A nanobody against an SRPBCC domain-containing protein from Deinococcus

Let us begin with a tryptophan. It sat in a loop of our target, an SRPBCC domain-containing protein from Deinococcus, and several residues of the starting nanobody gathered around it. Every structure and effect we will discuss was computed, and none was confirmed by experiment.

The target sequence: MGGSFLFCRTPLLFEIGAAPERVWEVLTDAGRYPEWNPVIVRLEGELKAGKTIEFENRSGKSSMVFRPKVLTVTPDKELRWLGRLWVPGLFDGEHAFVLDEVRPGVTRLRHGERFRGLLVPFLHGWIRGSVREDFTRINAALKERAEQAT

The starting nanobody: QVKLEESGGGSVQTGGSLRLTCAASGRTSGIFNTGWFRQAPGKEREFVSGILLNGNATGYADSVKGRFTISRDNAKNTVDLQMNSLKPEDTAIYYCAAAKGPWFPDKEEDYAYWGQGTQVTVSS

Computed backbone of the complex, before any changes:
Amino acid sequence: MGGSFLFCRTPLLFEIGAAPERVWEVLTDAGRYPEWNPVIVRLEGELKAGKTIEFENRSGKSSMVFRPKVLTVTPDKELRWLGRLWVPGLFDGEHAFVLDEVRPGVTRLRHGERFRGLLVPFLHGWIRGSVREDFTRINAALKERAEQAT
Amino acid sequence: QVKLEESGGGSVQTGGSLRLTCAASGRTSGIFNTGWFRQAPGKEREFVSGILLNGNATGYADSVKGRFTISRDNAKNTVDLQMNSLKPEDTAIYYCAAAKGPWFPDKEEDYAYWGQGTQVTVSS
């Protein structure tokens, strides 16, 4: 029995009117997530490959706190982490932000999560609905924050 | 059979702290979630906090977010709820519960095993 997977990604043509360095600054300023991010209302820990971070997602009348392992921190380019629920291989999510400068001062954001595990078929409705909506809201907020003058 | 016992309840003034402990015994293999629920007089029982197997995710009701922390003590086979900045609205009987399925932790109907409850009283 191989693990099922589902990839949830925002539209490939999402552009931010700021250079990748500015977008990266917003993404990696963990202490300021409560100021801008409507979904990840708190982020704590060191954003360094191999480290475990803690973030809090708001959902309805409750919140969930996750403790993923950071996989990739490539300055101005890629932030990636892996979360696992219960036991490895049951429900794993690999979350990524990938930045590309498509012209001077304009960043294309690819934001997505690859879900793998035995439970993925049973949770695909939640993934395709709630998770996709959350990513859309994060993208809009990141764009707004990054485009503001410092 | 899984037996859950709560401890650590009591009376405290507004702004105080209490730490509840849920000790599980019996056939505890296969517990996926441990949760805390509470019931105030005349109200329905409501979700407070939950912790997934291995502690890799935790859930909190909005009413306790930022004030309560759920944790697992592997050495003692216990799940604790640290309650800080207590308010009169937190007065309730607090129940520990366990689920043997991989569900989200905030739904009462997914919990098959329940403790007898412990009283928490917060005075103004």

Residues are numbered sequentially along each chain, without an antibody numbering scheme. Our tryptophan was the target's Trp86, contacted by all three of the binder's CDR loops. Nearby, CDR2 and the adjoining framework lay along the target strand carrying Ser63 to Phe66, while CDR3 reached the helical residues Leu119 and Trp126. Each candidate was made from the running best and compared with it.

1. We started with A57L in CDR2, where the binder's alanine touched the target's Phe66. It would seem from the prediction that A57L left affinity much higher, and it became the running best. Leucine reached the target's Met64 and Leu85 as well as Phe66, probably filling a hydrophobic space too large for alanine. Other contacts shifted too: the binder's Asn54 gained a hydrogen bond to the target's Arg84 backbone, while its Asn56 lost hold of Leu85 and Trp86.

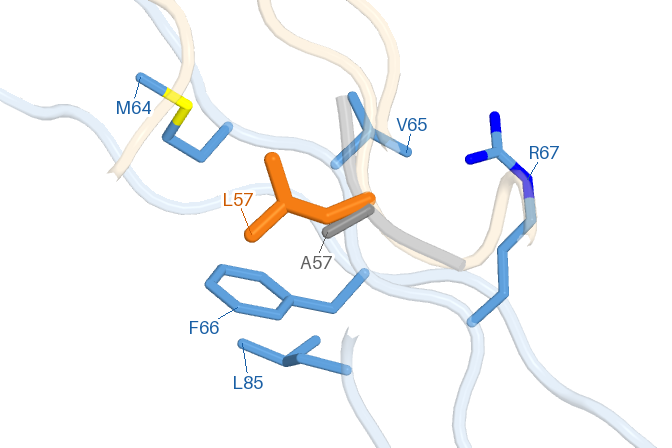
A57L near Met64, Phe66 and Leu85, with the old side chain gray, the new one orange and target residues blue. In every panel, a dashed line is a polar contact in that particular model; some don't hold up in repeat predictions, and the text doesn't count them.

2. L52H replaced a CDR2 leucine that rested against the target's Leu85 and Trp86. Carrying it, the modelled complex appeared far less stable than the running best. No reliable binding arrangement emerged. Presumably a polar ring suited this greasy contact poorly.

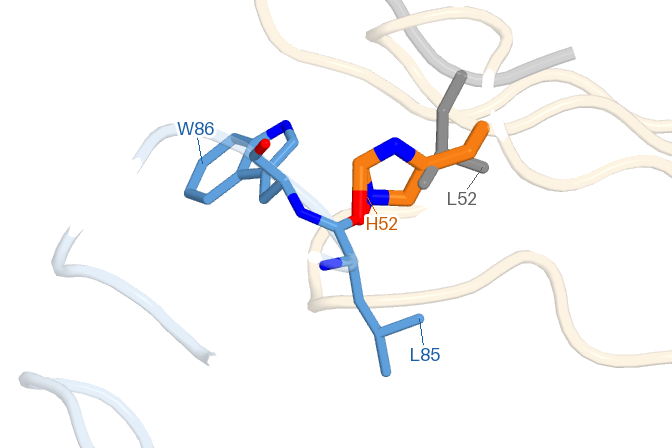
L52H beside the target's Leu85 and Trp86.

3. L57I changed the leucine lying against the target's Met64, Phe66 and Leu85. Introducing it lowered predicted affinity sharply. Isoleucine kept Phe66 and Leu85 but lost Met64, and the binder's Asp106 also left that methionine. The two side chains are isomers, but isoleucine branches nearer the backbone, which may have limited its reach.

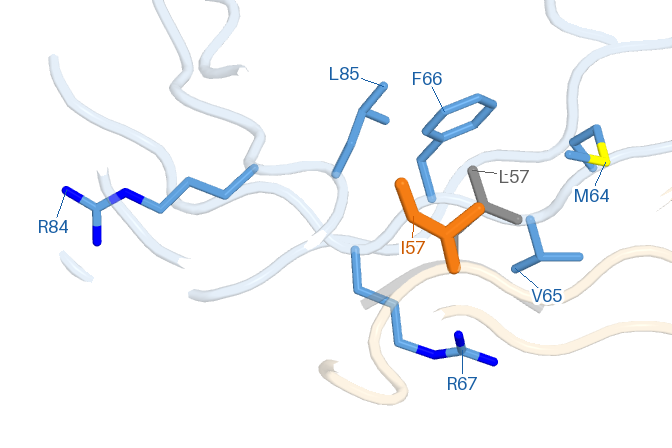
L57I among the target's Met64, Phe66 and Leu85.

4. Consider L57Y, at the same leucine amid the target's Met64, Phe66 and Leu85. It worsened predicted binding greatly. The variant could not be placed with confidence, perhaps because a long, rigid ring did not fit where leucine did.

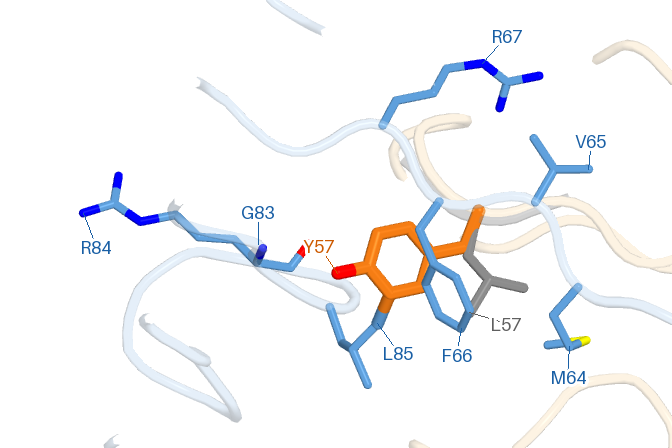
L57Y with the target's Met64, Phe66, Arg84 and Leu85.

5. G59L added a side chain to a CDR2 glycine that only grazed the target's Ser63 and Met64. The computed interaction lost much strength against the running best, and its geometry was uncertain. The binder's flanking Thr58 and Tyr60 formed backbone hydrogen bonds with the target strand, so leucine may have pushed closely paired chains apart.

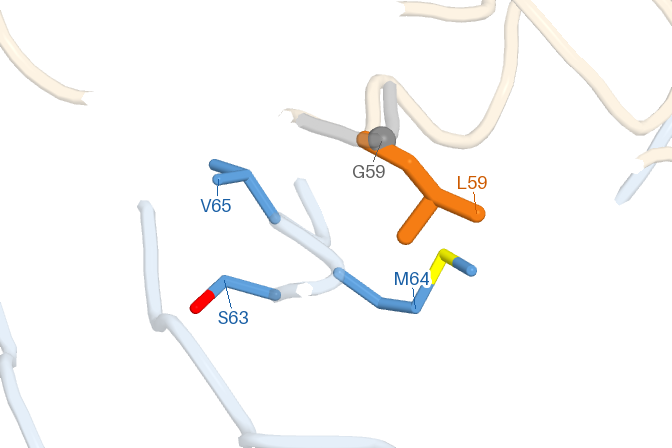
G59L laid onto the earlier design's pose, near the target's Ser63, Met64 and Val65.

6. P105H took us to CDR3, where proline leaned on the target's Met64. It would seem that this left predicted affinity far lower. There was no dependable model of the complex. Losing proline plausibly cost both a compact nonpolar contact and a restraint on the loop.

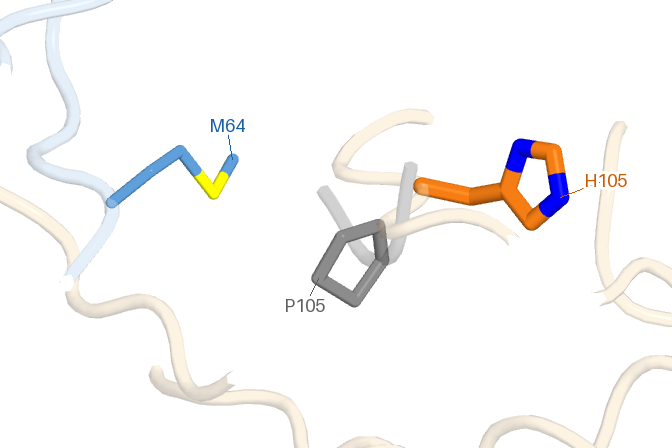
P105H laid onto the earlier design's pose, beside the target's Met64.

7. L53H altered another CDR2 leucine in contact with the target's Trp86. Carrying it, the complex was predicted to be much less stable, and the binder found no convincing placement. Histidine can stack with tryptophan, but here an aliphatic partner seemed preferable.

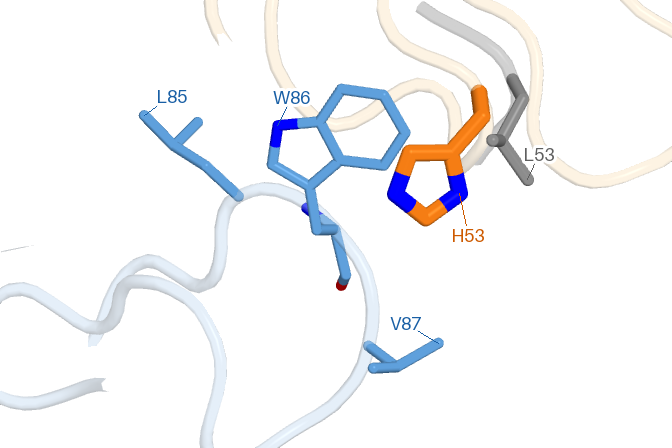
L53H near the target's Leu85, Trp86 and Val87.

8. P105Y returned to the binder's proline against the target's Met64. Introducing it lowered expected affinity by a wide margin, with no trustworthy structure to inspect. Aromatic rings often pair well with methionine, yet tyrosine fared as histidine had, suggesting that proline's small size or rigidity mattered.

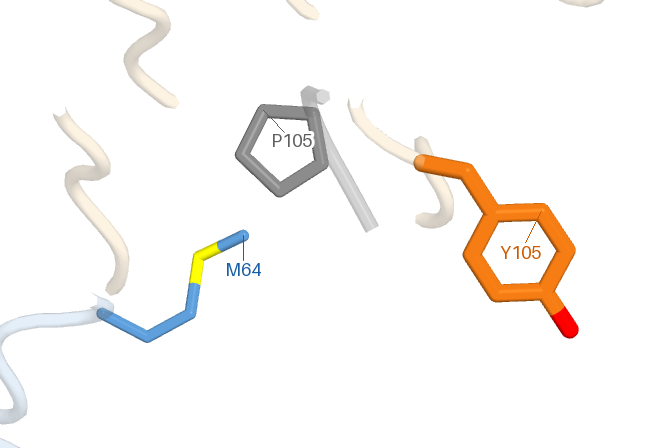
P105Y laid onto the earlier design's pose, next to the target's Met64.

9. Now consider P102W, at a CDR3 proline nestled among the target's Trp86, Leu90 and Leu119. Predicted binding became far worse, and the orientation of the binder was unresolved. Tryptophan offered more hydrophobic surface, but probably more bulk than this spot could hold.

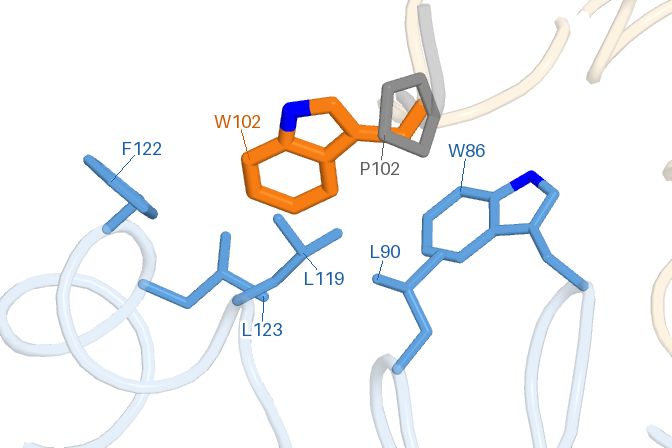
P102W among the target's Trp86, Leu90, Leu119, Phe122 and Leu123.

10. L57F exchanged the leucine touching the target's Met64, Phe66 and Leu85 for phenylalanine. The modelled interaction was much weaker than that of the running best. The ring nevertheless met the same residues. Elsewhere, the binder's Asn54 gained a backbone hydrogen bond with Trp86, while its Asn56 lost the bond to Arg84 and its Pro102 left Leu90. These contacts did not clearly explain so large a drop. Taken with isoleucine and tyrosine, the result suggested that shape mattered beyond hydrophobicity.

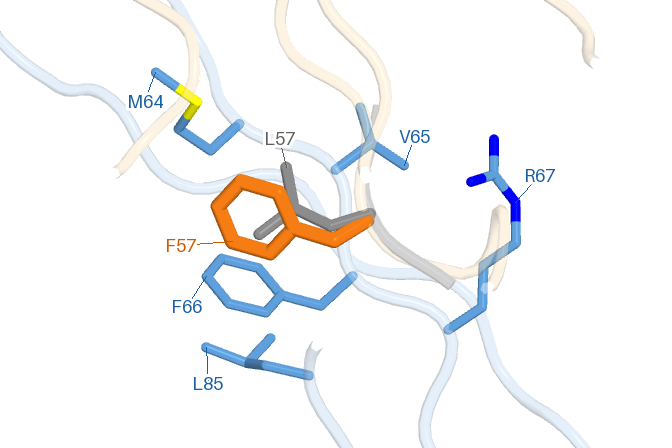
L57F with the target's Met64, Phe66 and Leu85.

11. N54I removed a CDR2 asparagine that touched the target's Trp86 and hydrogen-bonded to the backbone of Arg84 and Trp86. It would seem that computed affinity ended up far lower. No binding mode could be trusted. Isoleucine's side chain cannot form hydrogen bonds, so it likely left those backbone groups without a partner.

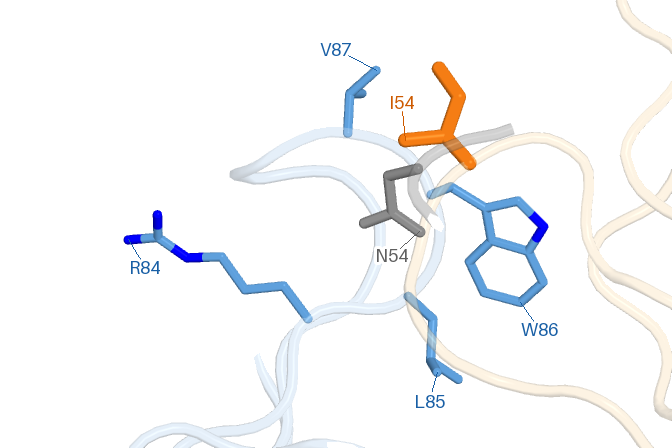
N54I beside the target's Arg84, Leu85, Trp86 and Val87.

12. N56Y changed a CDR2 asparagine that bonded to the target's Arg84 backbone and paired, main chain to main chain, with Arg67. Carrying it, the modelled complex appeared about as stable as the running best, which we retained. Tyrosine kept the Arg67 pairing and spread across the target's Phe66 to Pro68 and Gly83 to Leu85. The Arg84 hydrogen bond disappeared, as did the contact between the binder's Pro102 and Leu90. Gains and losses may simply have cancelled.

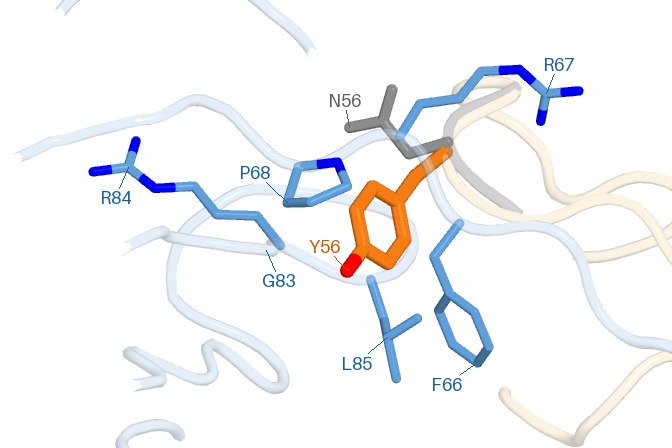
N56Y among the target's Phe66, Arg67, Pro68, Gly83, Arg84 and Leu85.

13. G55R replaced a CDR2 glycine whose backbone hydrogen-bonded to the target's Arg67. Introducing it lowered predicted affinity steeply and left the placement in doubt. The loop may have needed a backbone conformation that glycine adopts easily, or the added positive charge may have been repelled by Arg67.

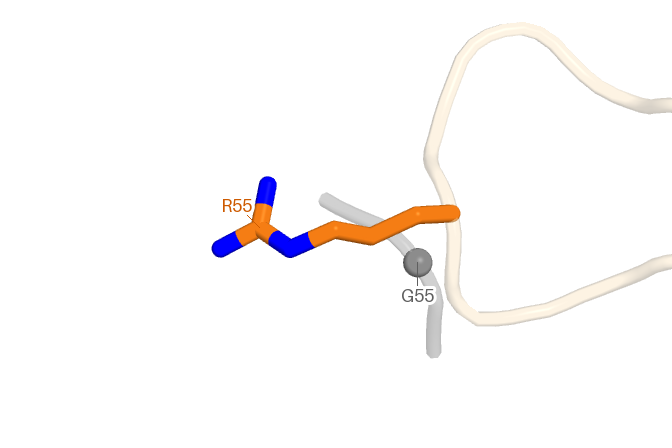
G55R, with no target residue close enough to be drawn.

14. Consider next T58Y. This CDR2 threonine paired its backbone with the target's Val65 and hydrogen-bonded to Arg67. The substitution made expected binding much worse, without yielding a credible complex. Threonine favors strands and holds its hydroxyl near the backbone, whereas tyrosine's distant hydroxyl probably could not serve the same role.

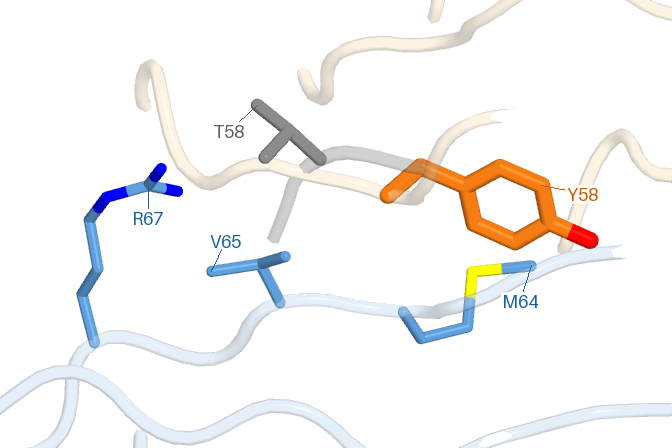
T58Y laid onto the earlier design's pose, near the target's Met64, Val65 and Arg67.

15. L52I revisited the binder's leucine against the target's Leu85 and Trp86. The predicted interaction gained strength, and this candidate became the running best, keeping A57L. Isoleucine touched the same residues, while the binder's Lys65 lost its close packing with Glu56 but kept their salt bridge. The contacts did not account for the gain. Isoleucine did preserve the nonpolar character that histidine gave up, and its branching may have suited the local backbone.

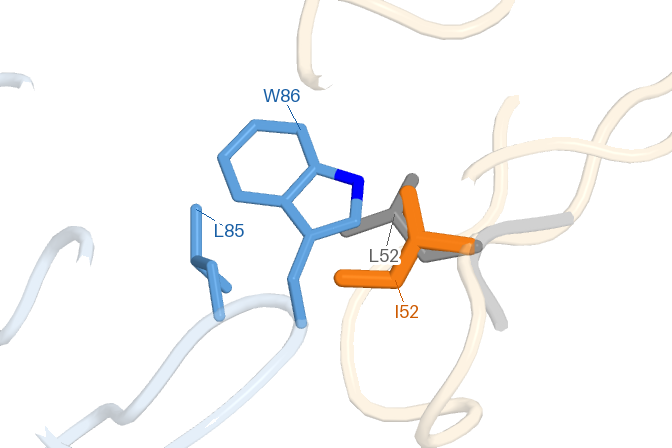
L52I beside the target's Leu85 and Trp86.

16. N56D put a negative charge on the binder position bonded to the backbones of the target's Arg67 and Arg84. It would seem that predicted affinity stayed about where it was, so the substitution was not carried forward. Aspartate kept the main-chain pairing and lay against Arg67, but showed no salt bridge and lost the Arg84 bond. As with tyrosine, that bond appeared dispensable.

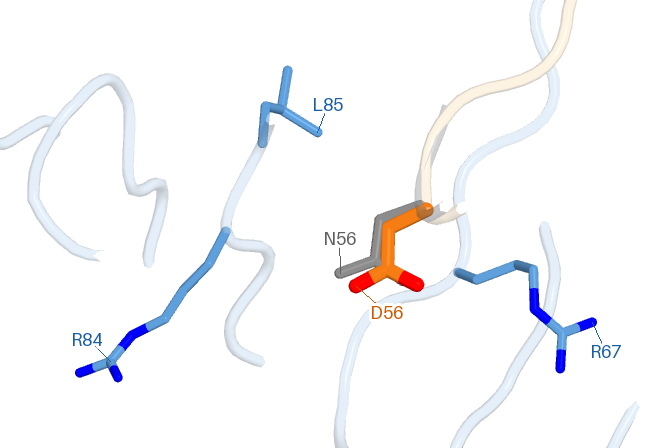
N56D near the target's Arg67, Arg84 and Leu85.

The best design overall was L52I+A57L. It was predicted to bind far better than the starting nanobody, and its interface was modelled with confidence.

The final sequence: QVKLEESGGGSVQTGGSLRLTCAASGRTSGIFNTGWFRQAPGKEREFVSGIILNGNLTGYADSVKGRFTISRDNAKNTVDLQMNSLKPEDTAIYYCAAAKGPWFPDKEEDYAYWGQGTQVTVSS

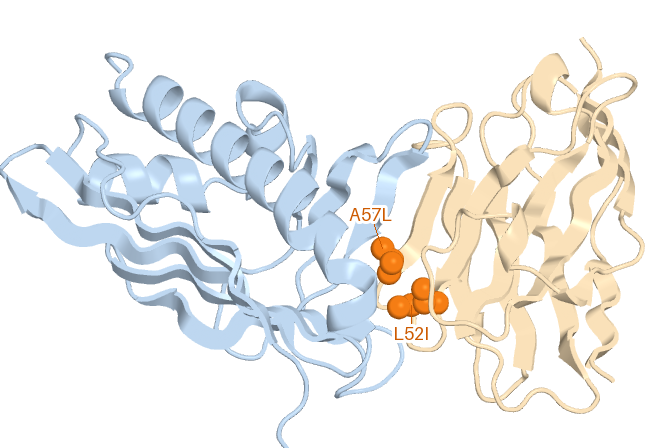
The whole final complex, with the target pale blue, the binder pale orange and the side chains of L52I+A57L as orange spheres.

So what did this target want? The predictions favored closely fitted aliphatic side chains in CDR2: leucine at binder position 57 against the target's Met64, Phe66 and Leu85, isoleucine at 52 against Leu85 and Trp86, and leucine at 53 against Trp86. They also favored keeping the binder's Asn54 and Thr58 for hydrogen bonding, its glycines at 55 and 59, and its CDR3 prolines at 102 and 105. Position 56 was tolerant, accepting tyrosine or aspartate without gain, perhaps because its backbone did the main work.

Other binder contacts were present but untested: Phe32 and Asn33 at the target's Trp86, Trp103 and Phe104 at Leu123 and Trp126, Tyr60 along the strand, and salt bridges from Asp62 to Arg58 and from Lys65 to Glu56.

The predictions argued against histidine beside the target's Trp86, isoleucine or aromatic rings at binder position 57, and larger side chains in place of the glycines, the prolines or Thr58. Above all, they favored side chains shaped to the hydrophobic patch, with the surrounding hydrogen bonds to the target's backbone largely preserved.